# Designing a helical minibinder for a glutathione S-transferase T3-like protein

The target was a protein from Rutidosis leptorrhynchoides annotated as glutathione S-transferase T3-like, possibly just one domain of it. Its site combined a mostly helical surface bearing aromatic side chains and lysines with neighboring loops. All structures and outcomes described here were computed, and none was measured in an experiment.

Target sequence: MQETQTDIEEVEETQETAASKKGKRAKVMWSDEESRILAECWMRATLNPNIGNSQTHSSFWGTVRQDYNSKVREQRRMDQISGKWTKMAKDIKLFVALYEKLVKHWPSGANDNDIMMSVKKAFREQQKKAFAYEDARRVVRDCPQFQV

Starting binder, 72 residues: SIEELQAAYREARARYEELAAQVEELKRTSSGEEARRELERLDDELYEAWNWYGVLYMRLMIAIKAAEERGQ

Predicted complex (target, then binder):
């Protein structure tokens, strides 16, 4: 049995609609793997300024986009990349701030899992959503921007 | 060059600090739905500026370290 293509109209509409539809899906539907890969691409571009001629703000995001699009199936525009990262980075920064606040008042010898569960609970109460970027946070955890 | 990177870093830091000050002022002086919407917009700009400022900080430190190693 051969793999079924939906139809020719979807292919053509997908090319025009893919640009518009990809934009909407990029803001709503990013998988955990895509978010982790984006964090890795951001970190790589940050640490290696000569990769892809990424010395300006615009060329930086062009470099991140090129790297990201080389590693994933669903292609993204530069504004989707930079917009997604900005929101991810905000959440990671807020999560780290909560972690540091709770660690300062946590009993000595506390289990790391117990602390993390409390931070996740606090984040959900504060931000009205679950923290979604644990893998991305681990990628960038040693970057000074994401430390208190 | 390190000089160009230092200048870019100072500009990005100044932009971040300006936005942070605007957010603090708005929090102190305003409330309500209009203020909440403006804070959300400024917040996006603040985190974009914070990100770029941080990228340039990291790159400046790497460039300085590399220059020190070449000076041997």
């Amino acid at each position: 049995m051969q793999e079924t293509q939906t139809d020719i109209e979807e292919v053509e509409e997908t090319q025009e609609t893919a640009a518009s539809k990809k934009g909407k899906r990029a803001k709503v539907m990013w998988s955990d793997e895509e978010s982790r890969i984006l964090a890795e691409c951001w970190m790589r571009a940050t640490l290696n300024p000569n990769i892809g001629n990424s010395q300006t703000h615009s060329s930086f995001w062009g470099t991140v986009r090129q790297d990201y699009n080389s590693k994933v199936r669903e292609q993204r525009r530069m504004d989707q990349i930079s917009g997604k990262w900005t929101k991810m980075a905000k959440d990671i920064k807020l999560f780290v701030a909560l972690y540091e606040k709770l660690v300062k008042h946590w009993p000595s010898g506390a289990n790391d899992n117990d602390i993390m569960m409390s931070v996740k609970k606090a984040f959900r109460e504060q931000q009205k959503k679950a923290f979604a970027y644990e893998d991305a946070r681990r990628v960038v955890r040693d970057c000074p921007q994401f430390q208190v | 060059s390190i000089e160009e990177l230092q200048a870019a870093y100072r500009e990005a830091r100044a932009r971040y600090e300006e936005l942070a000050a605007q957010v603090e002022e708005l929090k102190r002086t305003s409330s309500g739905e209009e203020a909440r919407r403006e804070l959300e917009r400024l917040d996006d700009e603040l985190y974009e500026a914070w990100n770029w400022y941080g990228v340039l900080y990291m790159r400046l430190m790497i460039a300085i370290k590399a220059a020190e190693e070449r000076g041997q």

The binder engaged the site through its second helix. At one end, its D43 and D44 formed salt bridges with target K90 and K87. In the middle, its W50, N51, W52 and V55 met a surface that included target W42, F60, W85 and F146. Farther along, its M58, R59 and I62 lay against the target stretch from A45 to P49. Each variant was built on the current lead, initially this starting design.

## The two ends of the interface

The first variant combined D43→N, Y57→F and R59→M, and predicted affinity fell sharply. Binder N43 lost the salt bridge to target K90, while F57 only grazed target P144. Binder M59 reached target F60 but gave up arginine's hydrogen bonds to target A45, T46 and S54. No single loss could be blamed.

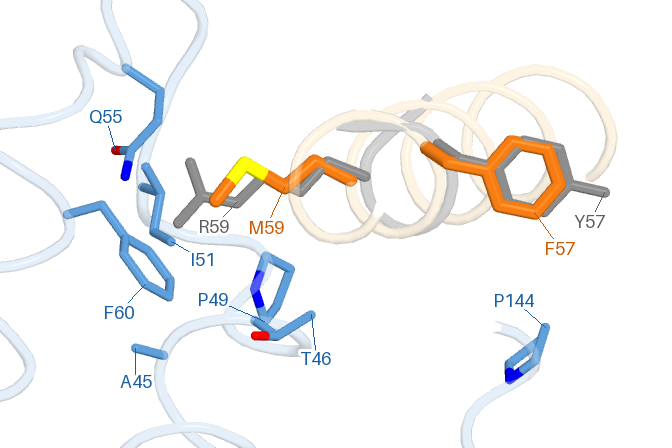
R59→M and Y57→F near target A45, T46, F60 and P144, with old side chains in gray, new ones in orange and target residues in blue. Dashes in these pictures mark polar contacts in a single prediction; the discussion ignores those that don't recur across predictions.

Together, D43→A, D44→N and I62→A were predicted to weaken binding greatly. Both salt bridges to the target lysines vanished, and alanine no longer reached target L47. Losing contacts at both ends, with little in return, probably explained the result.

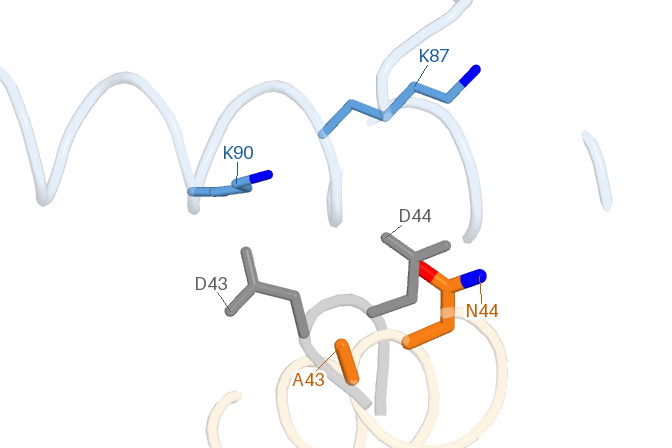
D44→N and D43→A beside target K87 and K90.

A8→R, on the binder's first helix, left predicted affinity essentially unchanged. Unlike alanine, arginine reached the target, touching S54 and hydrogen bonding to the Q55 backbone. However, binder R59 lost its bonds to target S54, so gains and losses may have canceled.

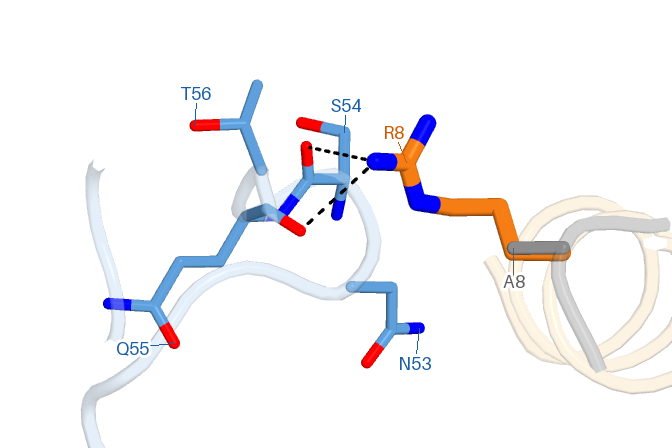
A8→R with target N53, S54, Q55 and T56.

D44→F was predicted to strengthen binding. The salt bridge to target K87 gave way to a ring resting against target G83, T86 and K87. Lysine has a long hydrocarbon stem, and covering it and its neighbors may have been worth more than an exposed charge pair. This variant became the current lead.

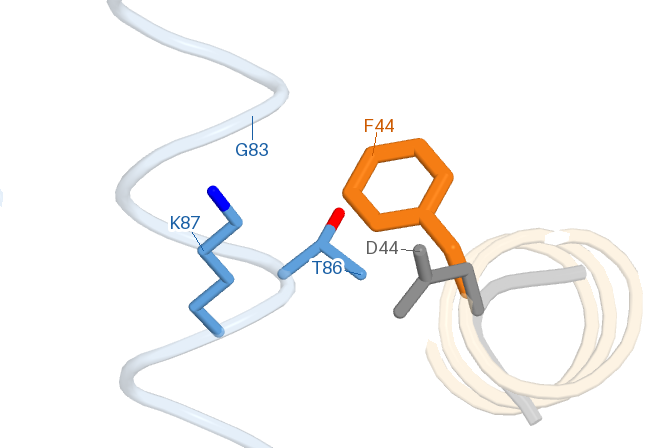
D44→F against target G83, T86 and K87.

## Along the second helix

With M58→I, predicted affinity held steady. Isoleucine touched the same target residues as methionine, T46, C143 and P144, suggesting some freedom in side-chain shape.

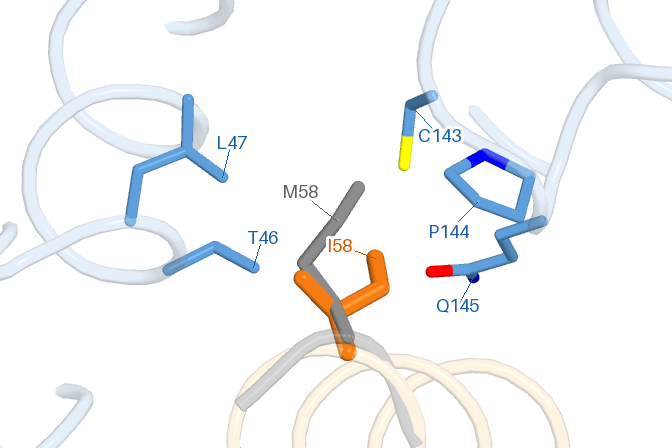
M58→I among target T46, C143 and P144.

Combining F44→D, N51→L and M58→Q made no clear difference to predicted binding. Binder D44 made only faint contact with target T86 and K87, and Q58 kept methionine's partners. Binder L51 traded hydrogen bonds to target W42 and W85 for nonpolar contact with both, plus target T86 and A89. That packing may have offset the loss of phenylalanine.

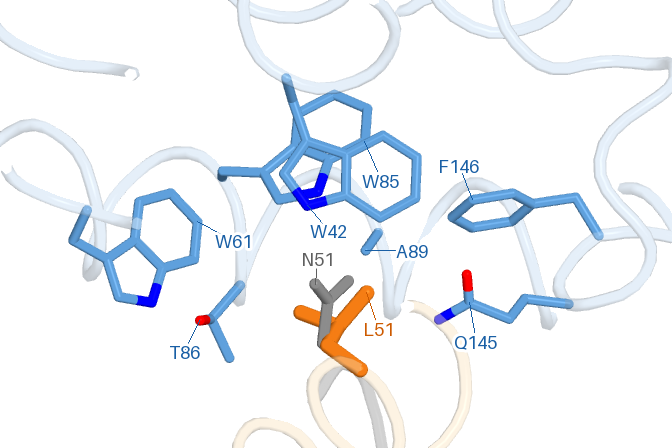
N51→L near target W42, W85, T86 and A89.

On its own, R59→M was expected neither to help nor to hurt. Methionine again exchanged hydrogen bonds to target A45, T46 and S54 for contact with target F60. Arginine thus appeared replaceable, which pointed to the other substitutions, or the combination, as the trouble in the first variant.

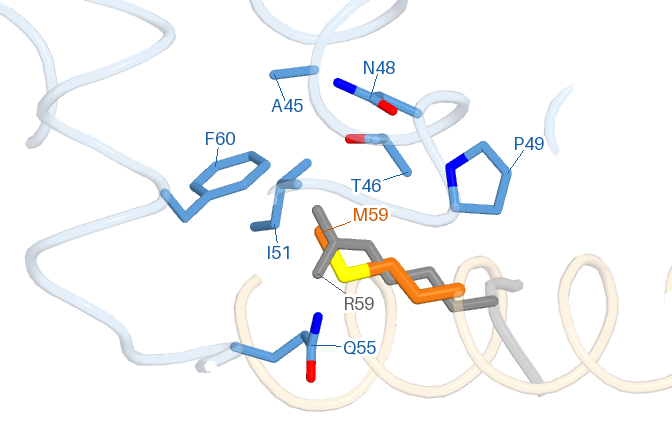
R59→M with target A45, T46, P49 and F60.

Y47→K caused a large drop in predicted affinity. Tyrosine had lain against target K90, whereas lysine touched target T86 and the binder shifted position. The salt bridge from binder D43 to target K90 broke, and binder F44 left target G83 and T86. A positive charge near the target's lysines was plausibly repelled.

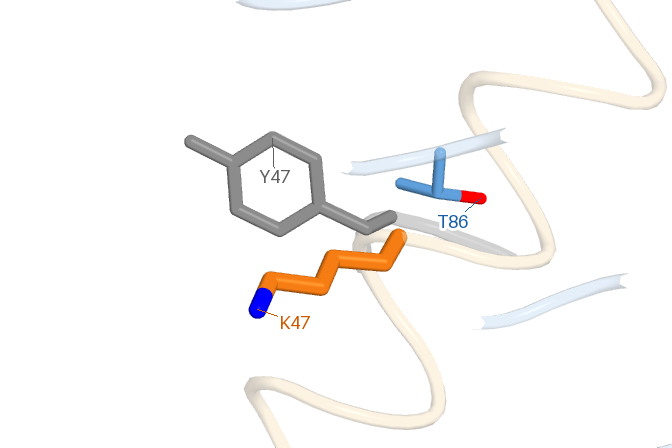
Y47→K near target T86, with the old binder laid onto the new pose.

M58→E was expected to hurt binding badly. Glutamate still touched target T46 and P144, exchanging C143 for L47, while binder R59 lost its bond to the target T46 backbone. Since isoleucine and glutamine had been tolerated, the likely cost was placing a charge in a largely nonpolar niche.

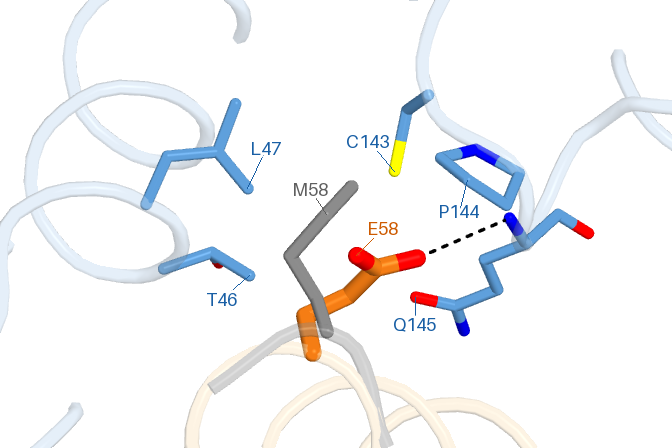
M58→E among target T46, L47, C143 and P144.

The set E48→Q, V55→A and R59→Y was predicted to weaken binding markedly. Binder Q48 gained hydrogen bonds to target W61 and T86. Binder Y59 touched target T46, I51 and Q55, but of arginine's hydrogen bonds it kept only the one to target A45. Binder A55 retained target F60 and lost W42 and T46, possibly leaving a central gap that the new bonds could not repay.

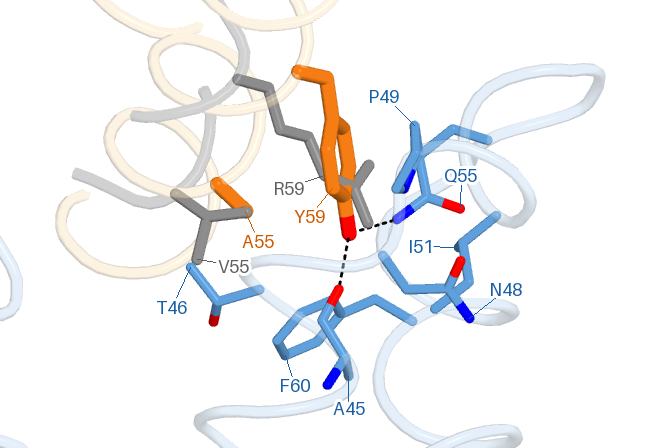
R59→Y and V55→A near target A45, T46, I51, Q55 and F60.

Predicted affinity rose with Y47→T, R59→W and G71→N. Binder T47 touched target T86 as well as K90. Binder W59 gave up target S54 but kept backbone hydrogen bonds to target A45 and T46, and laid its ring against target P49, Q55 and F60. Position 71 stayed clear of the target. Tryptophan's blend of hydrogen bonding and broad packing was a plausible contributor, although no substitution was isolated. All three entered the current lead.

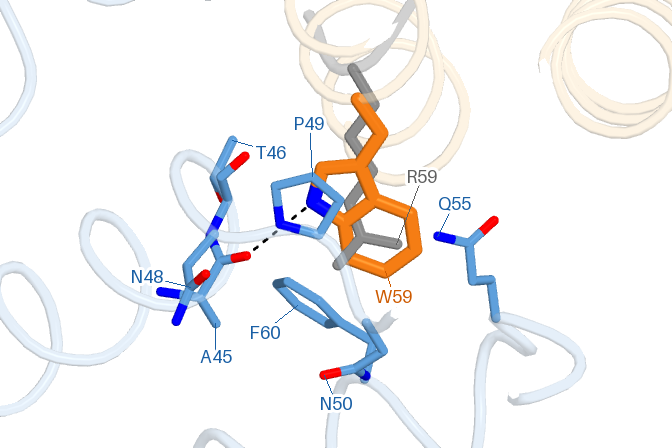
R59→W with target A45, T46, P49, Q55 and F60.

F44→Y, E45→P and T47→M were together expected to hurt binding. Binder Y44 kept target T86 but lost K87, and M47 traded target T86 for A89 while retaining K90. Position 45 made no lasting contact before or after, but proline lacks a backbone NH and may have disturbed the helix.

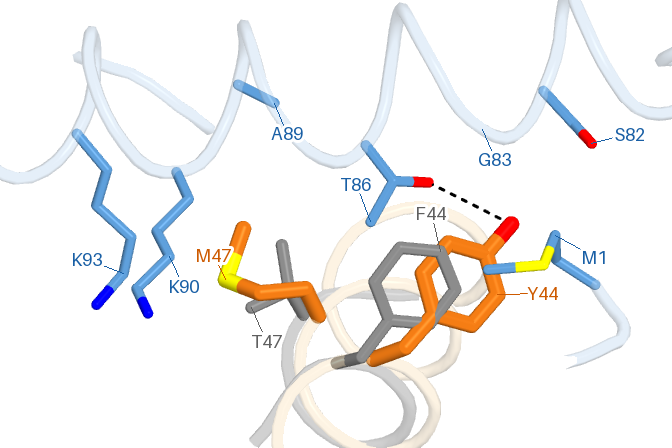
F44→Y and T47→M near target T86, A89 and K90.

## The aromatic center and its surroundings

Predicted affinity fell with N51→I, V55→G and Y57→F. Binder I51 replaced hydrogen bonds with packing against target W42, W85, T86 and A89, much as leucine had. Binder G55 lost target W42 and F60, and F57 lost target P144. Glycine, which fills no space and favors helices poorly, was a likely culprit.

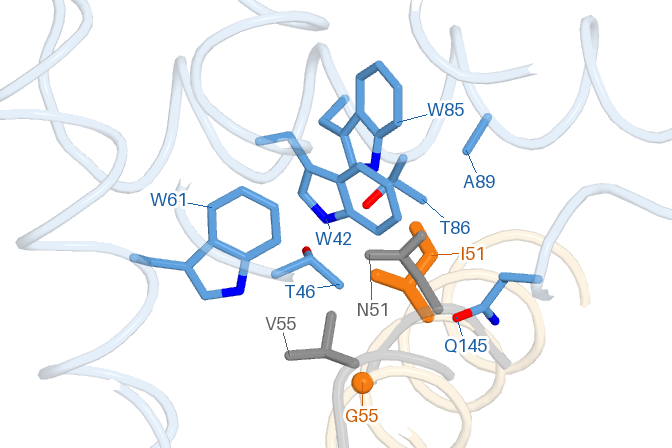
N51→I and V55→G near target W42, W85, T86 and A89.

V55→A alone was predicted to weaken binding severely. Valine had touched target W42 and F60, whereas alanine merely brushed target T46 and Q145. Its neighbors loosened too: binder W50 lost target A89, W52 lost target F60, and W59 lost its bond to target A45. Valine apparently both filled space and helped seat the helix, consistent with the earlier variants that shrank it. The contacts did not explain why the glycine-containing variant had suffered less.

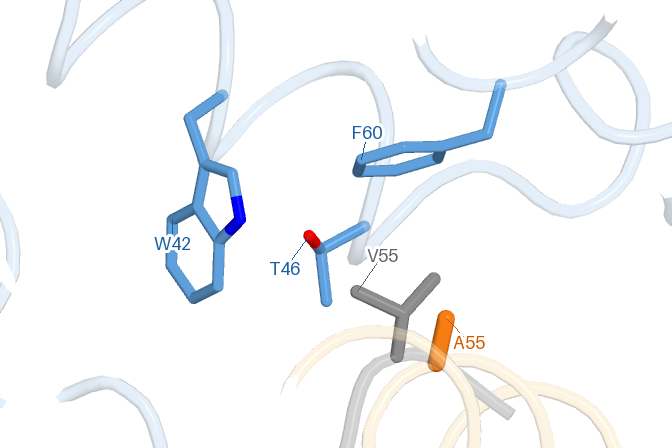
V55→A with target W42, T46 and F60.

A8→R, N51→V and I62→M left predicted binding about level. Binder R8 again bonded to the target Q55 backbone, V51 contacted target W42 and W85 without hydrogen bonds, and M62 kept target L47 but lost P49. The result again suggested that position 51 could be nonpolar.

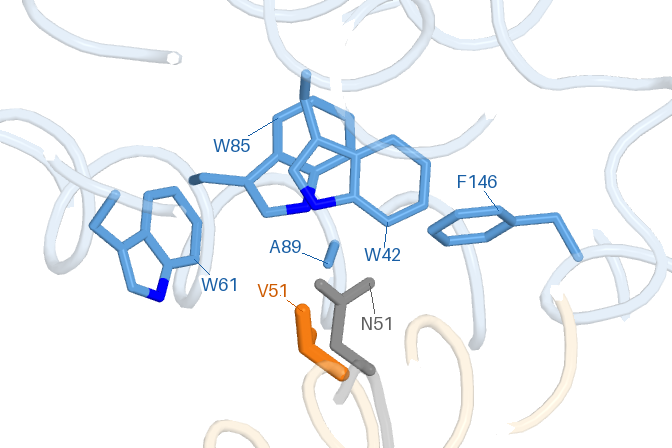
N51→V beside target W42 and W85.

E45→R had no appreciable effect on predicted affinity. Neither side chain held on to the target, which probably explained why reversing the charge mattered so little.

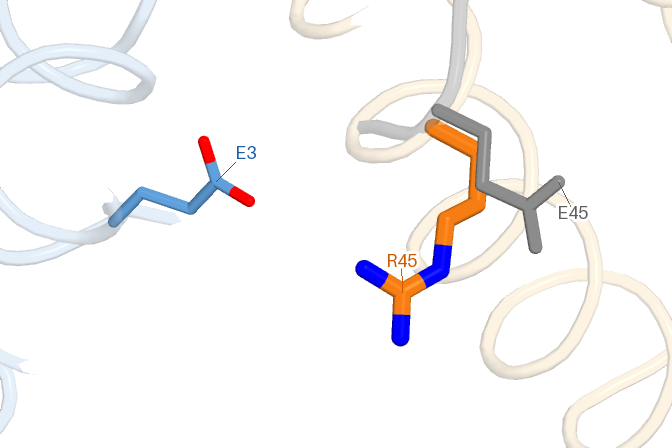
E45→R with target E3.

## What the target wants from a binder

The best design carried D44→F, Y47→T, R59→W and G71→N. Its interface was modelled with confidence, and it was predicted to bind far more strongly than the starting design.

Final binder: SIEELQAAYREARARYEELAAQVEELKRTSSGEEARRELERLDFELTEAWNWYGVLYMWLMIAIKAAEERNQ

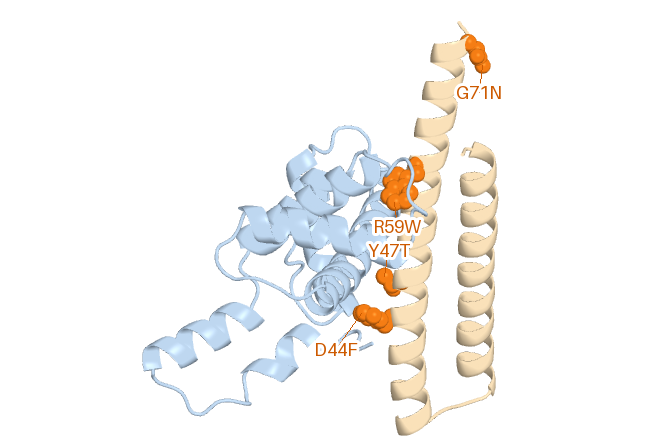
The final complex, with the target in pale blue, the binder in pale orange and the side chains that differ from the start as orange spheres.

The predictions favored a well-filled center, with binder V55 against target W42 and F60. Binder W50 and W52 made broad contacts on either side, though neither was varied. Position 51 accepted asparagine or, in combinations, leucine or valine beside target W42 and W85.

Near the target's lysines, the predictions favored phenylalanine at binder position 44 and an uncharged residue such as threonine at 47. At the other end, they favored an uncharged side chain at 58 against target T46 and P144, and tryptophan at 59 as part of a combination. Binder D43, Y57 and a bulky nonpolar residue at 62 seemed worth keeping for target K90, P144 and L47 respectively, although they were changed only alongside other substitutions.

The clearest things to avoid were a smaller side chain at binder position 55, a positive charge at 47 and a negative charge at 58. Proline within the binding helix was also suspect.